Variants of a minibinder against a Paenibacillaceae carrier domain-containing protein

The target is a carrier domain-containing protein from Paenibacillaceae.

Target sequence: MARSEHVEGEVTLTIPQSALLEQLITKKLCEVFNRTVEVGSETDLRDEGLDSLKMIALIVSIEVEFDIQIDDDDLLIDNFSSIKKIAILLSGKYGEQ

Starting binder sequence: SFAEAREKVSLEEIRGIILRVIDRFRKAAERDPELREIARFNEERVDRVRYGGDKDIERYLEELRREHPPLYRVLMKIFSQ

Structure prediction before any mutation:
């Protein structure tokens, strides 16, 4: 009965399933980079211009979106070096709110 | 713009988000030398953000837009929601 309390429909502020989460992450990347970032989920974002400042800006955007706090120990650029890695981190460790 | 953000979001909510961001960069800069410049930028201004009024926070955001555009852009997007 773990899912019976969740609201179905448009008002979903929880971390979504991986596919939808990757789409949201891509949207936030576009906002941070101020350009279209349409890359594969395993593409190394450092090659697209991700640096430490953009990583933190992305993290802040994510934290506000999902009302979470990502642990300081997880703030490593390698953990955020692809859309897939970001989605796995969020859906795994932070998916239980 | 800050004026547009203030039509939608209180000064206290804006202040709180900015202070959370400043704390984020302070902690991250302990492990990442790339972040020392923005962390220093923030620490020089944190009292202005914590204790200041509309004009003080607006000045922080204007300086941020010039010195660290990606962070400015994220913050303004957050405030527009």
């Amino acid at each position: 009965m773990a899912r019976s309390e969740h609201v179905e429909g448009e008002v979903t502020l929880t971390i979504p399933q991986s596919a939808l989460l990757e789409q949201l992450i891509t949207k936030k990347l576009c906002e941070v980079f101020n350009r279209t970032v349409e890359v594969g989920s395993e593409t190394d974002l450092r090659d697209e211009g991700l640096d430490s400042l953009k990583m933190i800006a992305l993290i802040v955007s994510i934290e506000v979106e999902f009302d979470i706090q990502i642990d300081d120990d997880d703030l490593l650029i390698d953990n955020f070096s692809s859309i897939k890695k970001i989605a796995i981190l969020l859906s795994g460790k932070y998916g239980e709110q | 713009s800050f004026a547009e953000a203030r039509e939608k979001v209180s000064l206290e909510e804006i202040r709180g988000i900015i202070l959370r961001v400043i704390d984020r960069f302070r902690k991250a800069a302990e492990r990442d030398p790339e972040l020392r410049e923005i962390a220093r930028f923030n620490e020089e201004r944190v009292d202005r953000v914590r204790y200041g009024g509309d004009k003080d926070i607006e000045r922080y955001l204007e300086e941020l837009r010039r010195e660290h555009p990606p962070l400015y852009r994220v913050l303004m997007k957050i405030f527009s929601q």

All structures and binding outcomes here are computed predictions, not measurements.

The first mutant, L35V, shortens a leucine in binder helix 3 that rests against target Ser52 and Leu53. Relative to the parent sequence, the best design so far, the swap does essentially nothing to predicted binding. Val35 still meets Ser52 but not Leu53, so that reach seems dispensable. Only improvements are carried forward, and Leu35 stays.

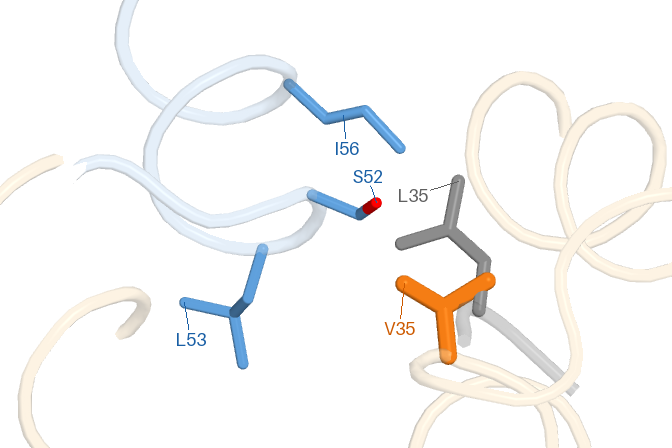
L35V with target Ser52, Leu53 and Ile56; the old side chain is gray, the new one orange and target residues blue. Throughout, dashed lines are the polar contacts of just the one model drawn; a bond that most other predictions lack is treated as absent in the text.

E34R reverses the charge of a helix 3 glutamate that hydrogen-bonds to the side chain and backbone of target Ser52. The predicted verdict is weaker binding. No reliable bound arrangement emerges, so contacts cannot explain the result, although a long, positive side chain may be unwelcome here.

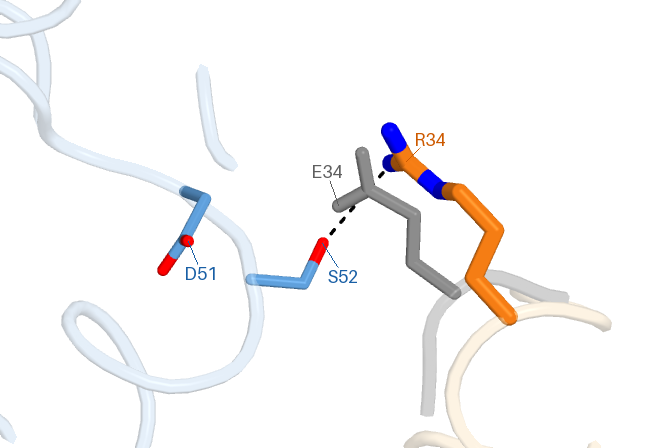
E34R with target Asp51 and Ser52.

D32A replaces a binder loop aspartate that also hydrogen-bonds to target Ser52. With this swap present, the binder's hold is expected to loosen. The mutant cannot be placed on the target with confidence. Alanine has no side-chain acceptor for the serine hydroxyl, and may also support the loop less well.

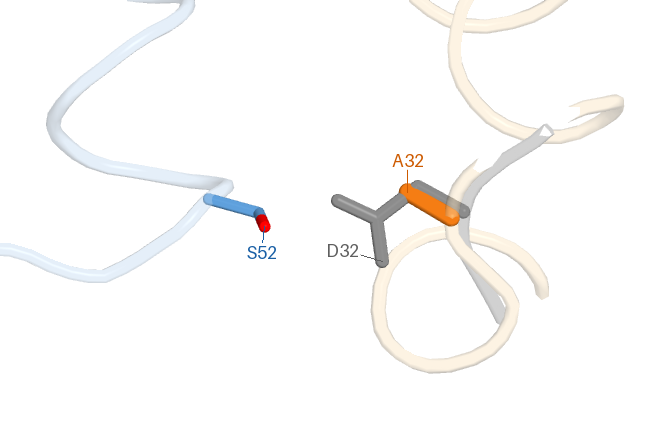
D32A with target Ser52.

R20H alters a helix 2 arginine that forms a salt bridge with target Glu63 and a hydrogen bond to the backbone of target Ile68. The effect on computed binding is negligible. His20 retains just a hydrogen bond to Glu63, suggesting that a full charge pair is not required.

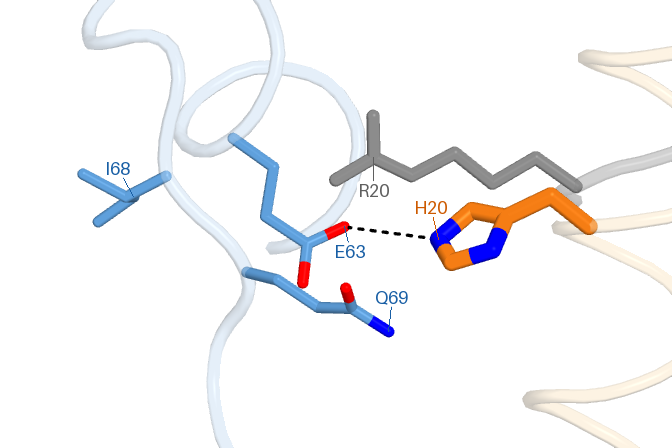
R20H with target Glu63, Ile68 and Gln69.

R31N removes a helix 2 arginine paired with target Asp73. Binding is predicted to remain steady. Asn31 makes no lasting contact with the target, so the salt bridge probably contributes little, as is common for charge pairs exposed to water.

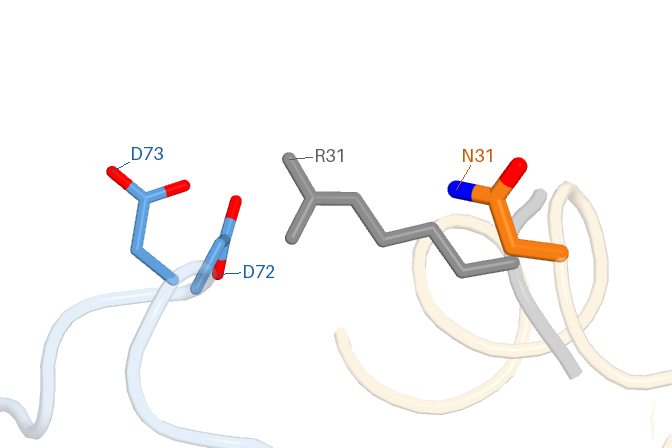
R31N with target Asp72 and Asp73.

L35K puts lysine in place of the helix 3 leucine lying against target Ser52 and Leu53. With lysine there, the modelled grip loosens, and no dependable complex is obtained. Since valine is tolerated, a likely cause is the cost of bringing a charge up against nonpolar Leu53.

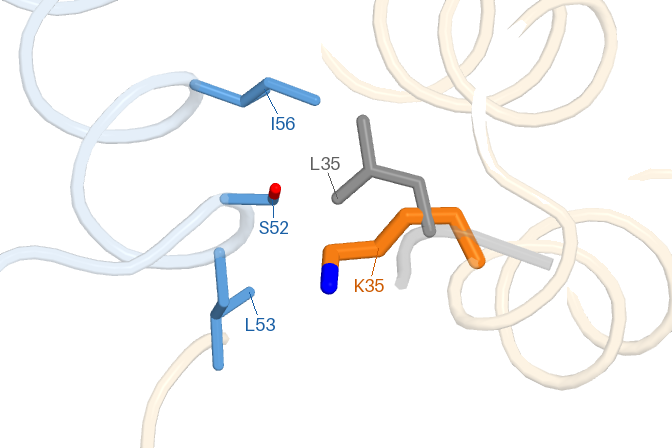
L35K with target Ser52, Leu53 and Ile56.

R24Y changes a helix 2 arginine that, on the target, pairs with Glu63 and Asp72, hydrogen-bonds to the Ile70 backbone and touches Leu75. The swap reduces predicted binding relative to the parent sequence. The binder's placement becomes uncertain, leaving no contacts to interpret. A broad, rigid ring may fit poorly where the flexible arginine lay.

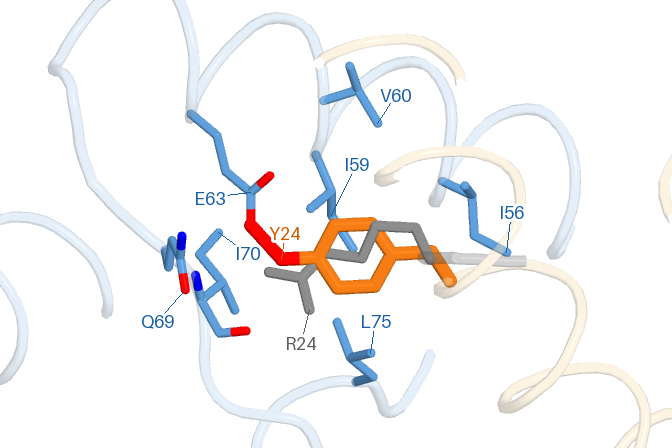
R24Y with target Ile56, Glu63, Ile70, Leu75 and their neighbours.

V74H enlarges a helix 5 valine that sits against target Ala57 and Ser61. The predicted verdict is a large improvement, and this mutant becomes the parent sequence. His74 contacts target Val32, Leu53 and Ala57, and its ring probably fills a nonpolar patch that valine cannot span. Elsewhere, binder Ile17 meets target Val64, and binder Arg20 settles against target Val60 and Glu63. Binder Glu34 lets go of target Ser52, which suggests that E34R suffered more from adding arginine than from losing those bonds.

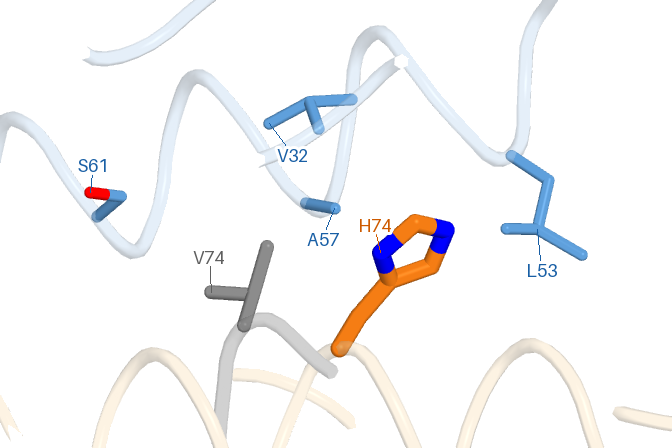
V74H with target Val32, Leu53, Ala57 and Ser61.

P70E replaces a helix 5 proline that now only grazes target Leu53. With this swap, the hold is predicted to tighten, and Glu70 is carried forward. It lies against Leu53 and forms a salt bridge with target Lys54, though it also approaches the like charge of target Asp51. The gain could come from the new contacts or simply from freeing the backbone of proline's constraints.

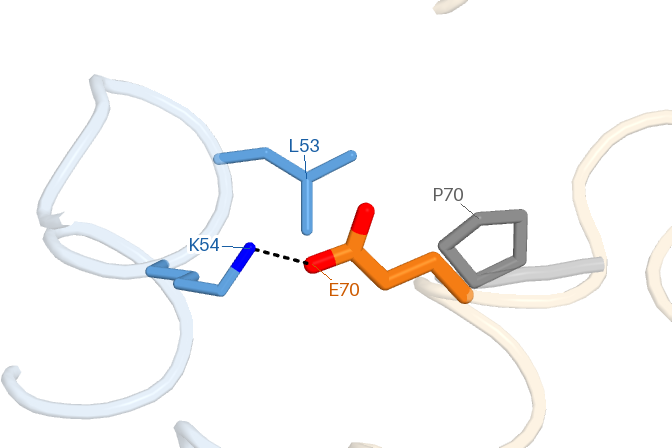
P70E with target Leu53 and Lys54.

R20L exchanges the helix 2 arginine that touches target Val60, pairs with Glu63 and bonds to the Ile68 backbone. This does essentially nothing to modelled binding. Leu20 keeps only the Val60 contact, and binder Arg24 slips off target Ile56. As with histidine, the polar links at position 20 appear expendable.

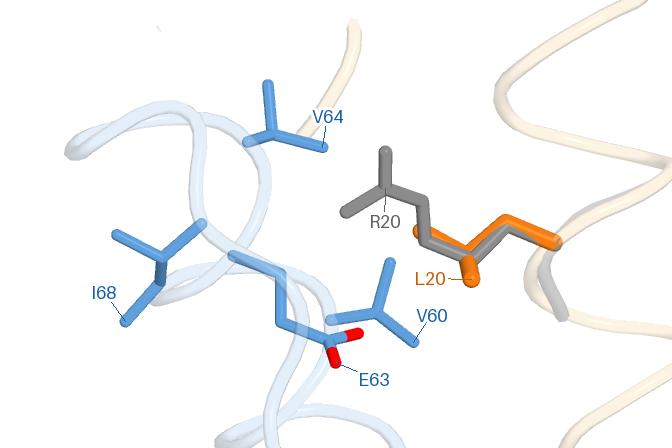
R20L with target Val60, Glu63, Val64 and Ile68.

E70W substitutes tryptophan for the helix 5 glutamate that contacts target Leu53 and Lys54 near Asp51. Predicted binding worsens. Trp70 touches more of the target, covering Val32, Leu53, Lys54 and Ala57, but forms no salt bridge. Its bulk may crowd the patch that binder His74 already occupies.

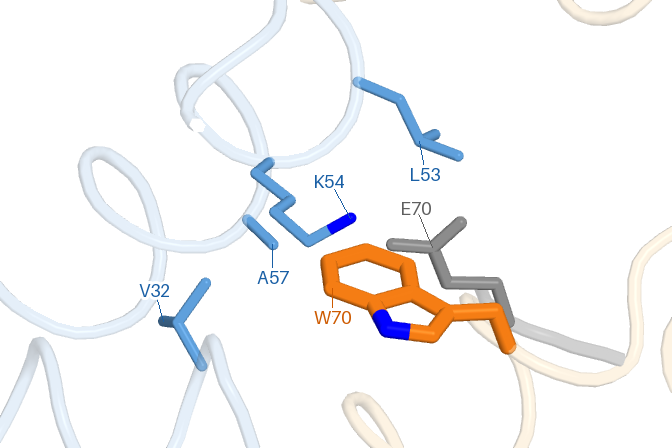
E70W with target Val32, Leu53, Lys54 and Ala57.

K27H changes a helix 2 lysine that lies against target Asp72 and forms a salt bridge with it. With histidine in place, the binder is expected to hold about as well as before. His27 touches and hydrogen-bonds to Asp72, while binder Ile38 gains contact with target Leu53. One polar partner apparently substitutes for another.

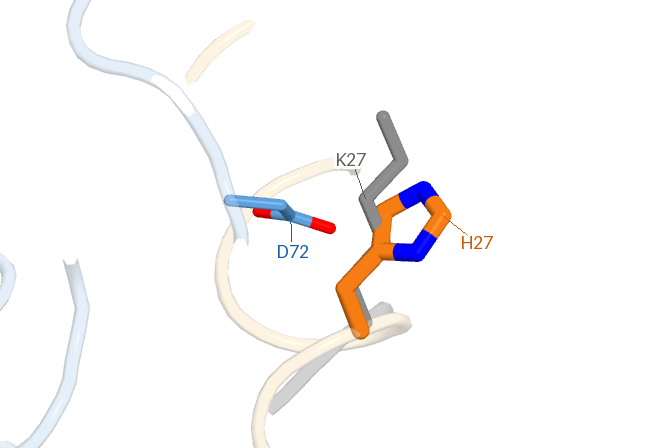
K27H with target Asp72.

R24L/F25V alters adjacent helix 2 residues. Arg24 pairs with target Glu63 and Asp72, bonds to the Ile70 backbone and touches Ile56 and Leu75, while binder Phe25 rests on target Leu53 and Ile56. Together the swaps improve predicted binding, and both enter the parent sequence. Leu24 and Val25 each contact Ile56. Binder Arg20 shifts its backbone hydrogen bond from target Ile68 to Ile70 and leans on Gln69 in place of Glu63, keeping the salt bridge, and binder Leu35 gains contact with Leu53. Compact aliphatic side chains may suit the surface around Ile56, but neither swap can be credited alone.

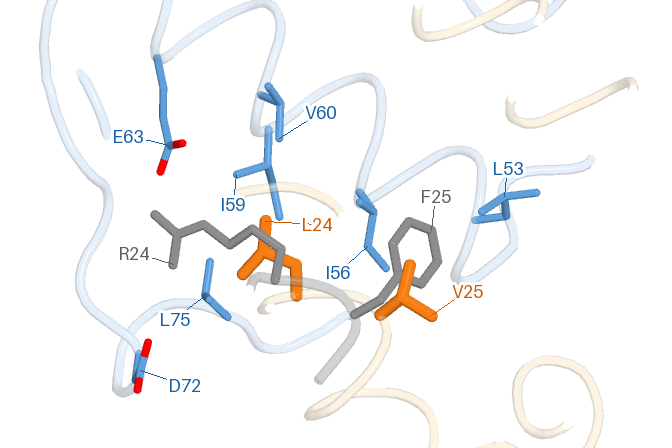
R24L/F25V with target Leu53, Ile56, Glu63, Asp72, Leu75 and their neighbours.

H74F/K77I changes helix 5, where His74 contacts target Val32, Leu53 and Ala57, and binder Lys77 hydrogen-bonds to target Asn34. The computed verdict is steady binding. Phe74 keeps the histidine's partners and adds target Lys54, Ile77 touches target Glu31, and binder Arg73 bonds to the Glu31 backbone. Binder Glu70 is no longer close to target Asp51. A ring at position 74 may matter more than its polarity, although the swaps could be offsetting each other.

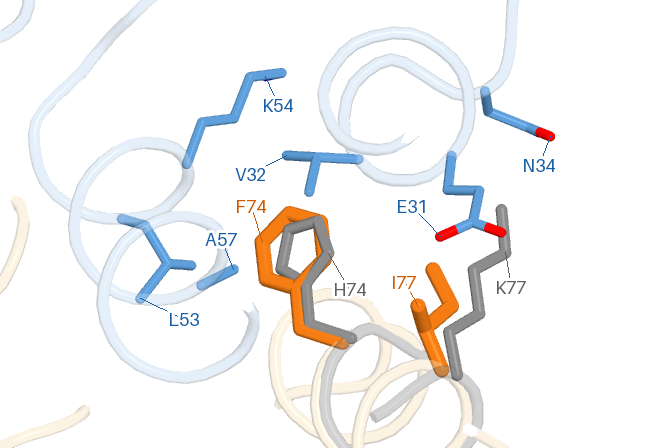
H74F/K77I with target Glu31, Val32, Asn34, Leu53, Lys54 and Ala57.

E70S shortens the helix 5 glutamate that touches target Leu53 and pairs with Lys54 beside Asp51. With serine present, the predicted hold is about the same. Ser70 merely brushes Leu53. Either losing the attraction to Lys54 is balanced by losing the repulsion from Asp51, or the earlier gain came mainly from removing proline.

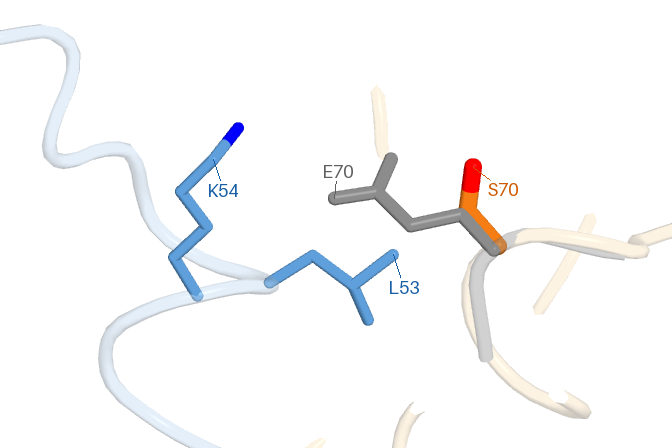
E70S with target Leu53 and Lys54.

Y60F removes the hydroxyl from a binder helix 4 tyrosine that has no persistent target contact. The swap leaves predicted binding essentially unchanged. Phe60 also stays off the target, which probably explains the tolerance. Elsewhere, binder Arg73 bonds to the target Glu31 backbone and binder Leu71 leaves target Leu53.

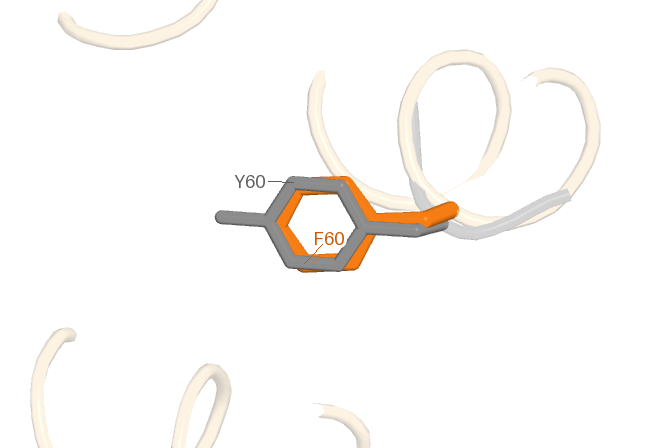
Y60F, with no target residue near enough to be drawn.

E13L/I78Y combines swaps at helix 2 Glu13, which skims target Val64, and helix 5 Ile78, which rests on target Val60 and Ser61. The modelled verdict is weaker binding. Leu13 makes no stable contact, while Tyr78 keeps the isoleucine's partners and bonds to the target Ala57 backbone. Binder Leu24 gains target Ile59 and Leu75, and binder Asp32 presses against target Ser52, but binder Gln81 loses its hydrogen bonds to target Lys28 and Ser61. The larger tyrosine may displace the binder's C-terminus, though its effect is not isolated.

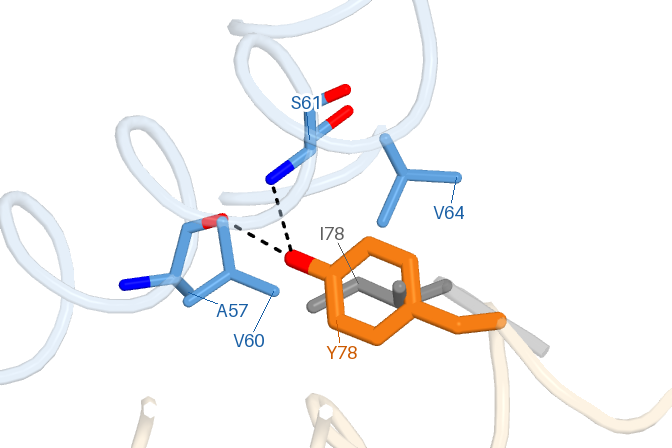
I78Y with target Ala57, Val60, Ser61 and Val64.

E13D shortens the same helix 2 glutamate at the fringe of target Val64. With this swap, the binder's grip is expected to stay as it is. Asp13 has no sustained target contact, consistent with a peripheral position.

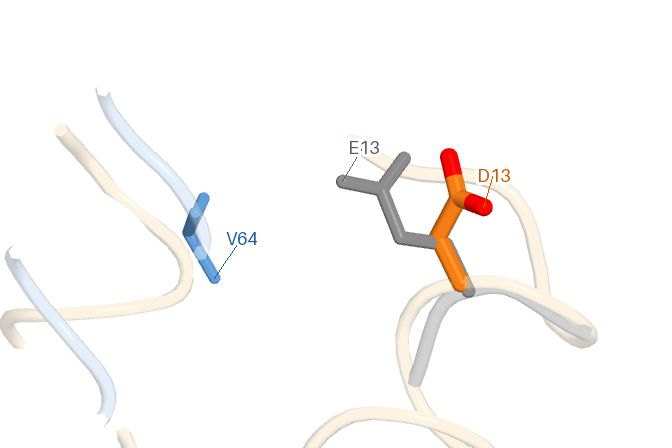
E13D with target Val64.

L35I moves the branch point of the helix 3 leucine that meets target Ser52 and Leu53. Relative to the parent sequence, it makes little difference to predicted binding. Ile35 keeps both contacts, so the site seems to want aliphatic character more than a particular shape.

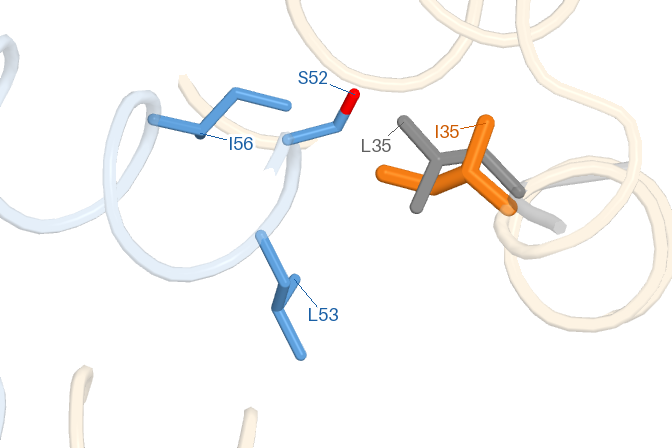
L35I with target Ser52, Leu53 and Ile56.

The best design overall carries R24L/F25V/P70E/V74H. Its interface is modelled with confidence, and it is predicted to bind far better than the starting binder.

Final binder sequence: SFAEAREKVSLEEIRGIILRVIDLVRKAAERDPELREIARFNEERVDRVRYGGDKDIERYLEELRREHPELYRHLMKIFSQ

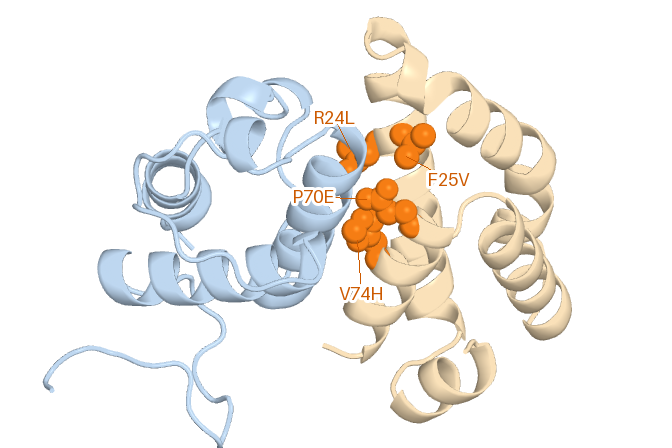
The final complex, with the target pale blue, the binder pale orange and side chains that differ from the start as orange spheres.

The predictions favor a binder whose helices 2, 3 and 5 cover the target's nonpolar helical surface at Val32, Leu53, Ile56, Ala57, Val60 and Val64. The largest gain comes from histidine at binder position 74, where phenylalanine may also serve. Leu24 and Val25 are favored as a pair against target Ile56, position 35 accepts leucine, isoleucine or valine, and binder Ile17, Val21, Ile38, Leu71 and Ile78 complete the nonpolar face. Position 70 does well with glutamate or serine.

Among the binder's polar residues, the predictions favor keeping Asp32 by target Ser52, and perhaps Gln81 by target Lys28 and Ser61, whereas the salt bridges from positions 20, 27 and 31 are individually replaceable. They disfavor alanine at binder position 32, positive charge at 34 or 35, tyrosine at 24, proline or tryptophan at 70, and the E13L/I78Y combination.